Student: A lone tryptophan sits among the many charged residues of this site, on the J domain of pre-mRNA-splicing factor cwf23 from Schizosaccharomyces pombe.

The target is: DYYELLGINEDAQDQEIHRAWRKTSLKYHPDKNPNDPKAAEKFHMLQLAYNALIDVQLRKAYDSER

The starting antibody Fv is: VH: QVQLQESGPGLVKPSQTLSLTCSFSGFSLTSDDEEVGWIRQPSGKGLEWLAHIRVDDGTLYNPSLKSRLTISKDTSKNQVSLKITSVTAADTAVYFCAHSDLEIEATDYWGQGTLVTVSS VL: DIQMTQSTSSLSASVGDRVTITCRASQSVYRFLNWYQQKPGKAVKLLIYYSSNLHSGVPSRFSGSGSGTDYTLTISSLQQEDFATYFCQQVAYNPATFGQGTKLEIK

The predicted pose of the binder on its target:
């Protein structure tokens, strides 16, 4: 669940989504977590969550299939 | 009352390491909503973001320059430092230290900048 | 990287004029767009964040608007102290990138 990954509510607005993504993705950034496959996977999943939720069309599709 | 001041060498020879220090006051880089970073501006050109550092030592670098950059902090002195290795004339610029606020997601306070010239 | 284009590098205006400065992103930046003012020998000042929010202490004659790829900064009645270079910056994607700047000059 993308909302759980970012630690935000389902009614979050764009600024909240962006801020959460920036804060959480830096925690798992490859520069801080070299050779850590769990961190790399988390970093990738956070990027997918951000991309899906920040775009109006993609978010609408994501919410309808949840 | 937030203030940042850059200090640097003024002149650096090619292939050497450029070292810059930012001394700041009015905040202590103790919140996870704050970043201190470096931006540069070659003469008559645009601004280029270089790196930033956060309270948890989280760092982010401009990917095109990452191999030559190191950012670090000394919280006991309210200082952030940047090193750039193997400098060339392309690294000649005014270097700015700046504070960013993640609540507004903008760089809200800048230093006045320090000119660094790379020349033989 | 997201390219930010300020198509006008220099703009001439008189005190009292209404001035607009434009900024175009190479893809949507979802209003994560800031405006800065730069004068020689002085610290850069944040004017506008998130496309339209006025930073503390910035005069109300400054405003920002836009969405998607197209953003504008407007000065409703130009003052002598507003002659400067203005930069946009996107923060929707890493690395954050700046426009080339628009120099506002006295006519």
């Amino acid at each position: 669940d993308y909302y759980e990954l970012l630690g935000i509510n389902e009614d979050a607005q764009d600024q909240e989504i962006h801020r959460a993504w920036r804060k959480t993705s830096l925690k798992y950034h490859p520069d801080k977590n070299p050779n850590d496959p769990k961190a790399a996977e988390k970093f990738h999943m956070l990027q997918l969550a951000y991309n899906a939720l920040i775009d109006v069309q993609l978010r609408k599709a994501y919410d309808s299939e949840r | 009352q937030v203030q940042l001041q850059e200090s640097g060498p003024g002149l650096v020879k090619p292939s050497q390491t450029l070292s810059l220090t930012c001394s700041f006051s009015g905040f202590s880089l103790t919140s996870d909503d704050e970043e201190v970073g470096w931006i540069r501006q070659p003469s008559g050109k645009g601004l280029e973001w270089l790196a930033h550092i956060r309270v948890d030592d989280g760092t982010l670098y401009n990917p095109s320059l990452k191999s030559r950059l190191t950012i670090s902090k000394d919280t006991s002195k309210n200082q952030v430092s940047l090193k750039i290795t193997s400098v060339t004339a392309a690294d000649t610029a005014v270097y700015f230290c700046a504070h960013s606020d993640l609540e507004i997601e903008a760089t809200d306070y800048w230093g006045q900048g320090t000119l660094v010239t790379v020349s033989s | 990287d997201i390219q930010m284009t300020q198509s006008t590098s220099s703009l001439s205006a008189s005190v009292g004029d209404r001035v607009t400065i434009t900024c175009r992103a190479s893809q949507s930046v979802y209003r994560f767009l800031n405006w800065y003012q730069q004068k020689p020998g002085k610290a850069v000042k944040l004017l506008i964040y998130y496309s339209s929010n006025l930073h503390s202490g910035v005069p109300s004659r400054f405003s920002g608007s836009g969405s998607g790829t197209d953003y504008t900064l407007t000065i409703s009645s130009l003052q002598q102290e507003d002659f400067a270079t203005y930069f946009c910056q996107q923060v929707a994607y890493n690395p954050a990138t700046f426009g080339q700047g628009t120099k506002l000059e006295i006519k």

How do they meet?

Tutor: The structures, and whether a replacement strengthens, weakens or preserves binding, are computed rather than measured. Numbering runs sequentially along each chain, not by an antibody scheme. VH D33, E35 and K66 form salt bridges with target K23, R22 and D31, respectively, while VL Y30 and F32 rest their rings against target I54.

Student: What does VH E103K + VL A92G do?

Tutor: It ranks higher and becomes the current lead. VH 103, in CDR-H3, only grazes target R19 either way. VL 92, in CDR-L3, keeps its backbone hydrogen bond to target Y50, and neighbouring VL Y93 now leans on that tyrosine. Glycine may let the loop settle, but neither replacement can be credited alone.

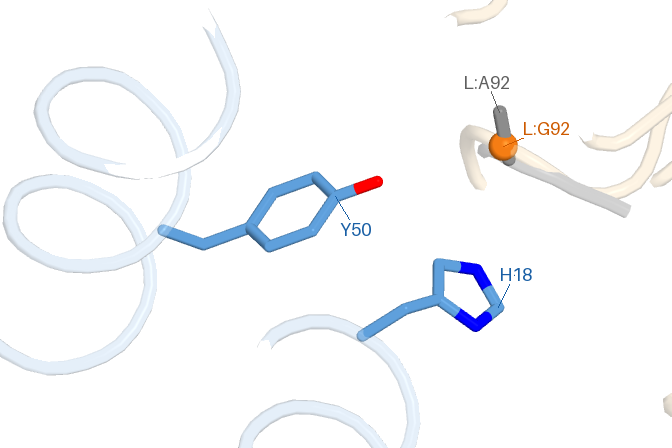
VL A92G near target H18 and Y50, with the old side chain gray, the new one orange and target residues blue. Throughout, dashed lines are the polar contacts of just the one model drawn; the text counts only contacts that most of the models share.

Student: And VL N94P, further along CDR-L3?

Tutor: The predicted effect is positive, so proline is carried forward. Asparagine hardly reached target W21, the tryptophan, whereas proline nestles against both W21 and R22. VL G92 also gains a backbone hydrogen bond to target H18. Proline's nonpolar ring probably suits the tryptophan and may steady the loop.

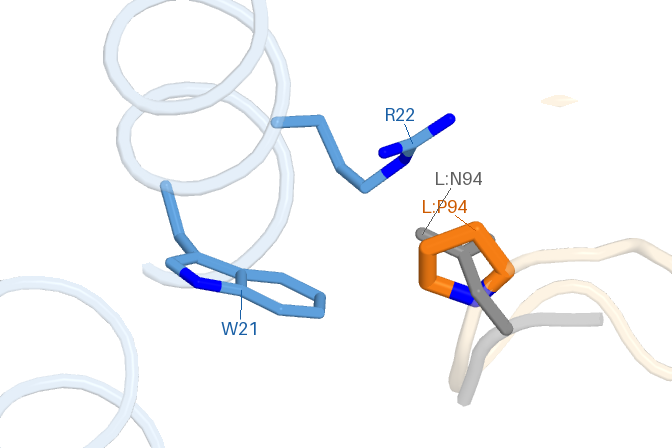
VL N94P beside target W21 and R22.

Student: How about VH E34V + VL Y93R?

Tutor: That candidate ranks far lower. VH 34, in CDR-H1, has no stable target contact with either residue. VL Y93 lay against target Y50 and hydrogen-bonded to N51, and arginine holds neither. VL Y30 also loses its hydrogen bond to target D55.

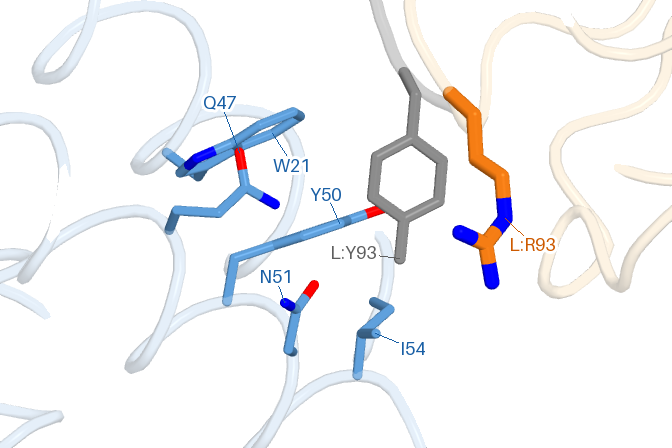
VL Y93R with target W21, Y50, N51 and I54.

Student: What about VL Y93R alone?

Tutor: It ranks lower than the current lead. The same contacts disappear, along with the bond from VL G92 to target H18. Tyrosine offers a flat ring and a hydroxyl together, which flexible arginine apparently struggles to replace in this loop.

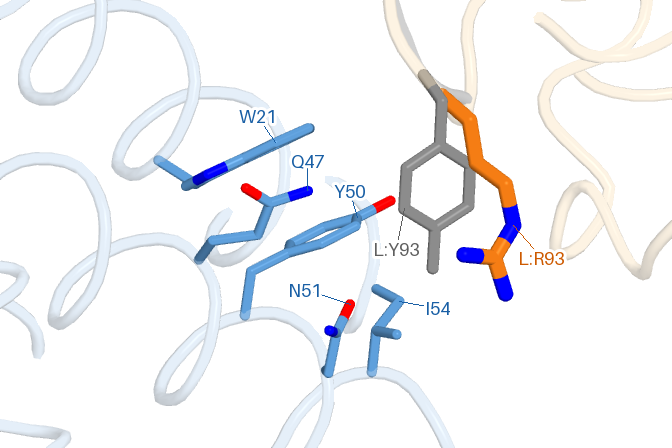
VL Y93R near target Q47, Y50 and N51.

Student: And VH G58Y + VL Y93R?

Tutor: The predicted effect is strongly negative. In CDR-H2, VH G58 only brushed target K32, while tyrosine contacts L26 and K32 and hydrogen-bonds to the L26 backbone. Yet all the losses seen with VL Y93R alone recur. The contacts don't explain why the pair falls further.

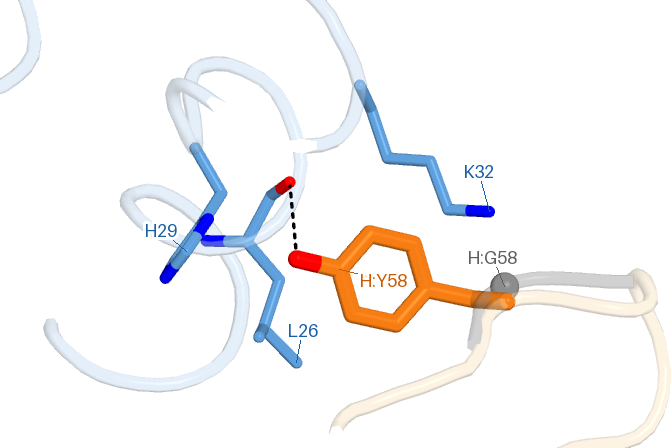
VH G58Y beside target L26, H29 and K32.

Student: What happens with VH L60T + VL P94M?

Tutor: The ranking hardly moves, and the current lead stays. Threonine at VH 60, in CDR-H2, touches target H29 as leucine did. Methionine keeps target W21 and trades R22 for F43. VH D56 gains a salt bridge to target K32 and VH Y61 a backbone bond to target D31, while VL G92 loses its bond to target H18. These shifts may cancel.

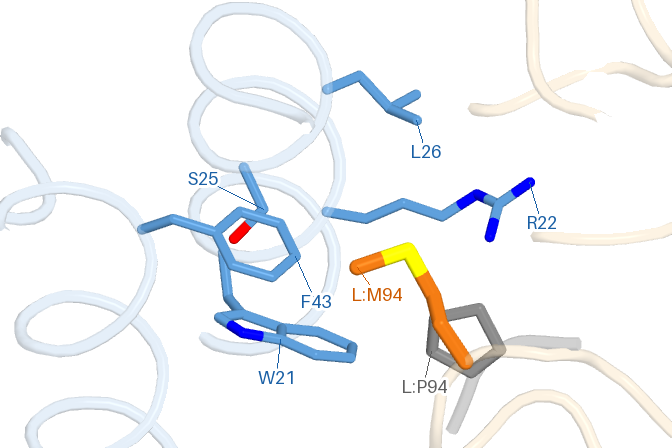
VL P94M among target W21, R22 and F43.

Student: How does VH G58Y + VH E105S fare?

Tutor: It ranks higher, and both replacements enter the current lead. Tyrosine gives VH 58 a side chain to lay against target L26. In CDR-H3, serine keeps glutamate's hydrogen bond to target H18 without its packing. VH L102 now meets target K23, and VL Y50 touches and hydrogen-bonds to target D14, though VL G92 loses its bond to target H18. Covering the leucine may help, as may a smaller residue at VH 105.

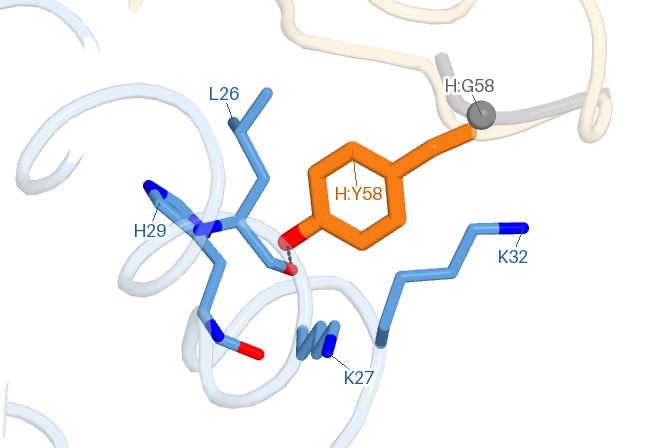
VH G58Y with target L26, K27, H29 and K32.

Student: What of VL G92A + VL Y93R?

Tutor: The predicted effect is about neutral, so neither is kept. Alanine preserves the backbone bond to target Y50, and here arginine retains tyrosine's contacts with target Y50 and N51. VL Y50 lets go of target D14. Perhaps alanine restrains the loop in a shape that accommodates arginine.

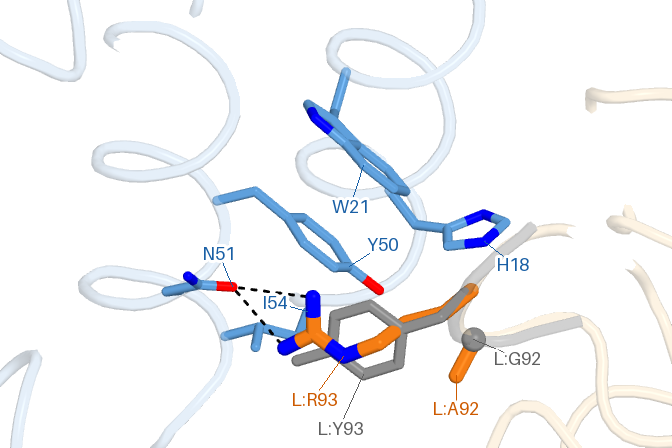
VL G92A + VL Y93R near target H18, Y50 and N51.

Student: And VH A106G + VL G92A?

Tutor: It ranks about level with the current lead. VH 106, in CDR-H3, makes no lasting target contact before or after, and VL 92 still bonds to target Y50. Added packing between VH D33 and target K23 brings no evident advantage.

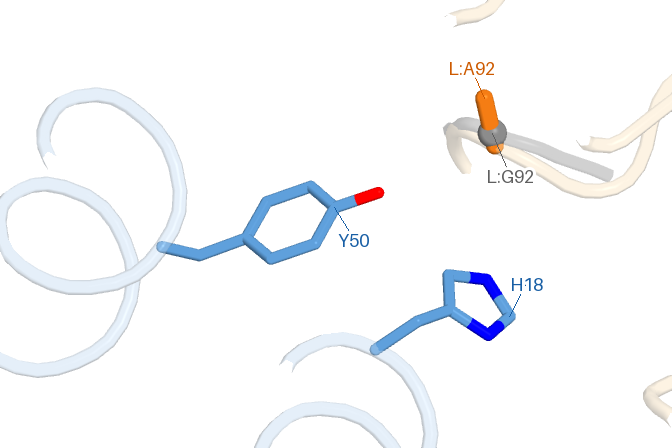
VL G92A beside target H18 and Y50.

Student: What does VL G92A do by itself?

Tutor: The ranking is essentially unchanged. The bond to target Y50 uses the backbone, which both residues supply, so the current lead does not seem to depend on glycine here.

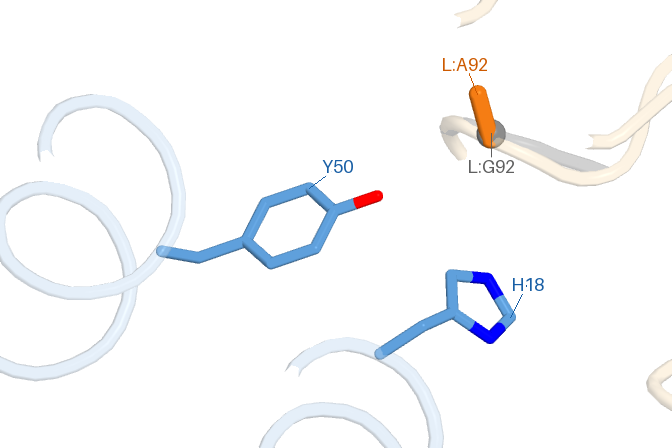
Target H18 and Y50 around VL G92A.

Student: How about VH A106G + VL Y93R?

Tutor: This candidate ranks lower. VH 106 still has no firm contact, while arginine gives up target Y50 and N51. VH L102 also parts from target K23, and VL Y30 loses its bond to target D55. The pattern resembles earlier candidates with arginine next to VL G92.

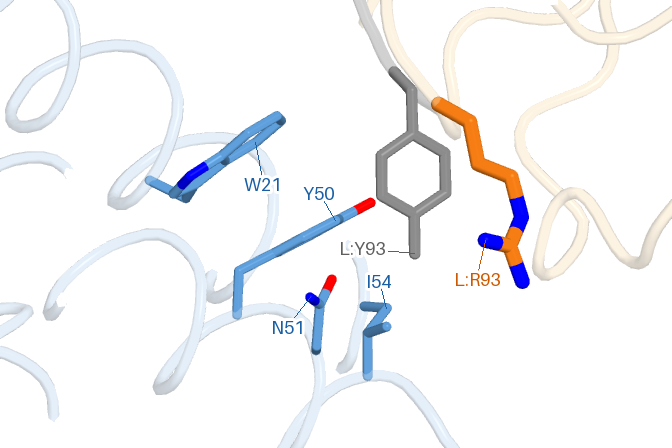
VL Y93R among target W21, Y50, N51 and I54.

Student: And VH E34V + VL G92A?

Tutor: There is little predicted effect. Neither residue at VH 34 holds the target, and the VL 92 backbone bond persists. VH R54 gains a hydrogen bond to the backbone of target K23 as VH L102 loses touch with that lysine, possibly an even trade.

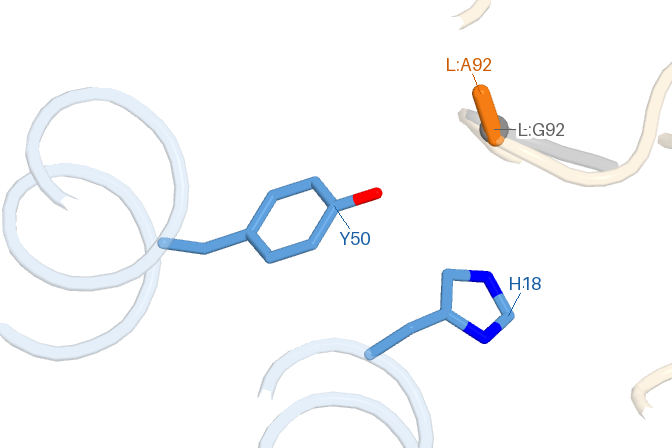
VL G92A with target H18 and Y50.

Student: What comes of VH L60Y + VL Y30L?

Tutor: It ranks much lower. Tyrosine at VH 60 contacts target L26 and H29, as leucine did. In CDR-L1, leucine at VL 30 keeps target I54 but loses both the packing and the hydrogen bond with D55, having no hydroxyl to offer. VL F32 also loses target D14, and VL Y93 its bond to target N51. That points toward the VL replacement, although the pair doesn't isolate it.

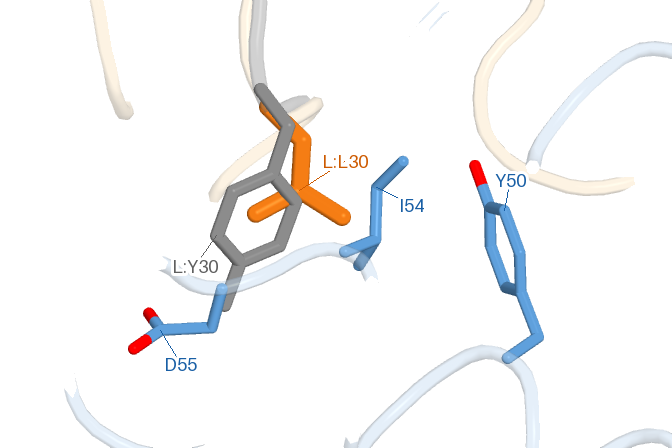
VL Y30L beside target Y50, I54 and D55.

Student: And VH D33W + VL G92S?

Tutor: The predicted effect is negative. VH D33, in CDR-H1, formed salt bridges with target R19 and K23, and tryptophan merely lies against them. VH D32 and L102 lose target K23 too, including another salt bridge. Serine still hydrogen-bonds to target Y50, and VH K103 gains a backbone bond to target R19. The lost charge pairing is the likeliest cost.

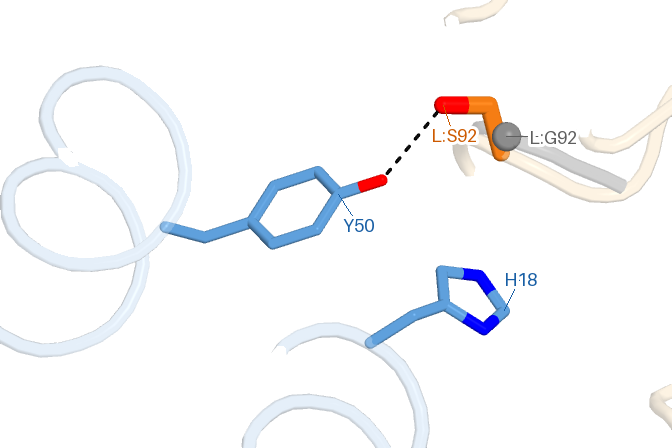
VL G92S near target H18 and Y50.

Student: What does VL Y93R alone do to the current lead, with VH Y58 and S105 present?

Tutor: It ranks lower here too. Tyrosine's contacts with target Y50 and N51 vanish, as does the bond from VL Y30 to target D55. Since the same replacement was neutral alongside VL G92A, tolerance for arginine appears to depend on its neighbour.

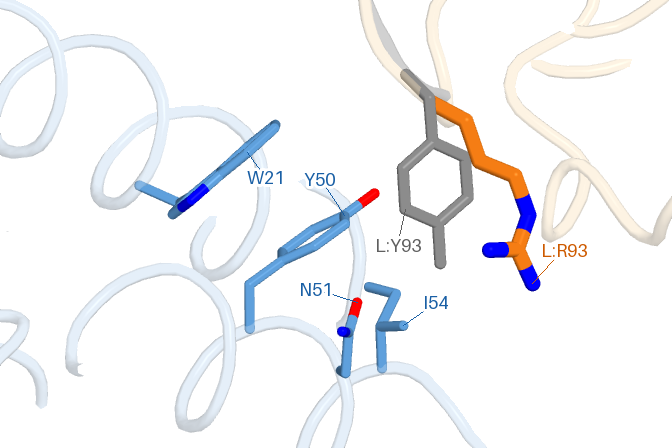
Target W21, Y50, N51 and I54 around VL Y93R.

Student: How about VH Y58G + VL G92A?

Tutor: The candidate ranks about the same and is not adopted. Glycine scarcely reaches target L26, where the ring rested, and alanine keeps the bond to target Y50. VH R54 gains a bond to the backbone of target R22, while VH D32 loses packing with target K23. As VL G92A alone is neutral, VH Y58 looks dispensable. VH E105S may therefore have mattered more in their joint gain.

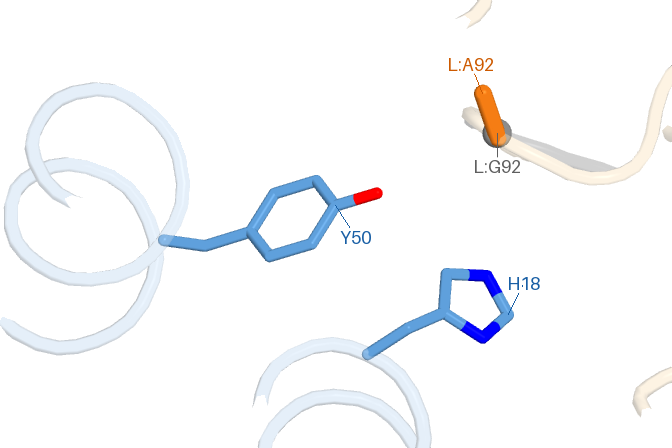
VL G92A alongside target H18 and Y50.

Student: And VH E34V on its own?

Tutor: The predicted effect is neutral. Neither glutamate nor valine steadily engages the target, so this charge seems unnecessary. The steep drop when it accompanied VL Y93R on an earlier lead remains unexplained.

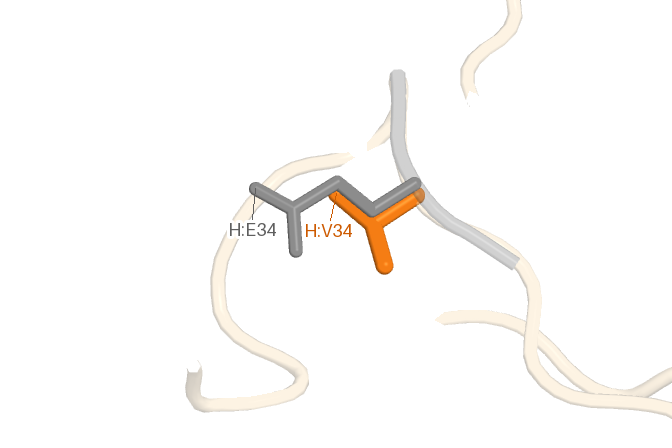
VH E34V, with no target residue close enough to be drawn.

Student: What about VH D33M + VH L60Y?

Tutor: That ranks lower. Methionine touches target R19 but cannot make aspartate's salt bridges with R19 and K23. Tyrosine at VH 60 this time leaves target L26 and H29 and only skims D31. VH D32 and L102 lose packing with target K23, and VL Y50 with target D14. Either replacement could be responsible.

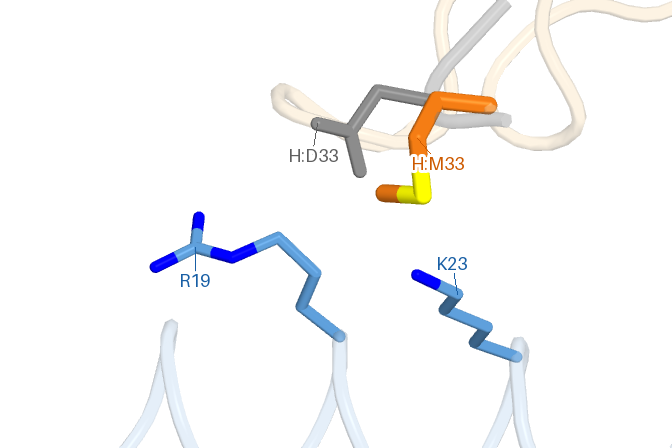
VH D33M beside target R19 and K23.

Student: Which design is best overall?

Tutor: The current lead, carrying VH E103K + VH G58Y + VH E105S + VL A92G + VL N94P. It ranks far higher than the start, and its interface is predicted with confidence.

Its sequence is: VH: QVQLQESGPGLVKPSQTLSLTCSFSGFSLTSDDEEVGWIRQPSGKGLEWLAHIRVDDYTLYNPSLKSRLTISKDTSKNQVSLKITSVTAADTAVYFCAHSDLKISATDYWGQGTLVTVSS VL: DIQMTQSTSSLSASVGDRVTITCRASQSVYRFLNWYQQKPGKAVKLLIYYSSNLHSGVPSRFSGSGSGTDYTLTISSLQQEDFATYFCQQVGYPPATFGQGTKLEIK

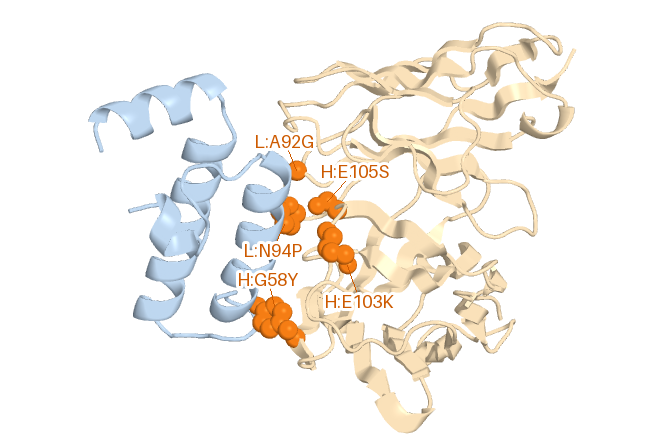
The whole final complex, with the target pale blue, the binder pale orange and side chains that differ from the start as orange spheres.

Student: So what does this target want from a binder?

Tutor: The predictions favor acidic side chains at VH 32, 33 and 35, facing the target's helical R19, R22 and K23, with VH K66 opposite target D31. They favor tyrosines at VL 30 and 93, which combine packing with hydrogen bonds to target D55 and N51, and aromatic VL F32 and Y50 over target D14 and Q15.

Proline at VL 94, against target W21, is the one gain traced to a single replacement, though methionine is tolerated there alongside VH L60T. Leucine at VH 60 covers target L26 and H29, serine at VH 105 suffices to bond to target H18, and either glycine or alanine serves at VL 92. VH 34, 58 and 106 look more forgiving.

For predicted binding, avoid arginine at VL 93 next to VL G92. On the evidence of paired replacements only, also be wary of leucine at VL 30, tyrosine at VH 60, and nonpolar bulk in place of the charge at VH 33.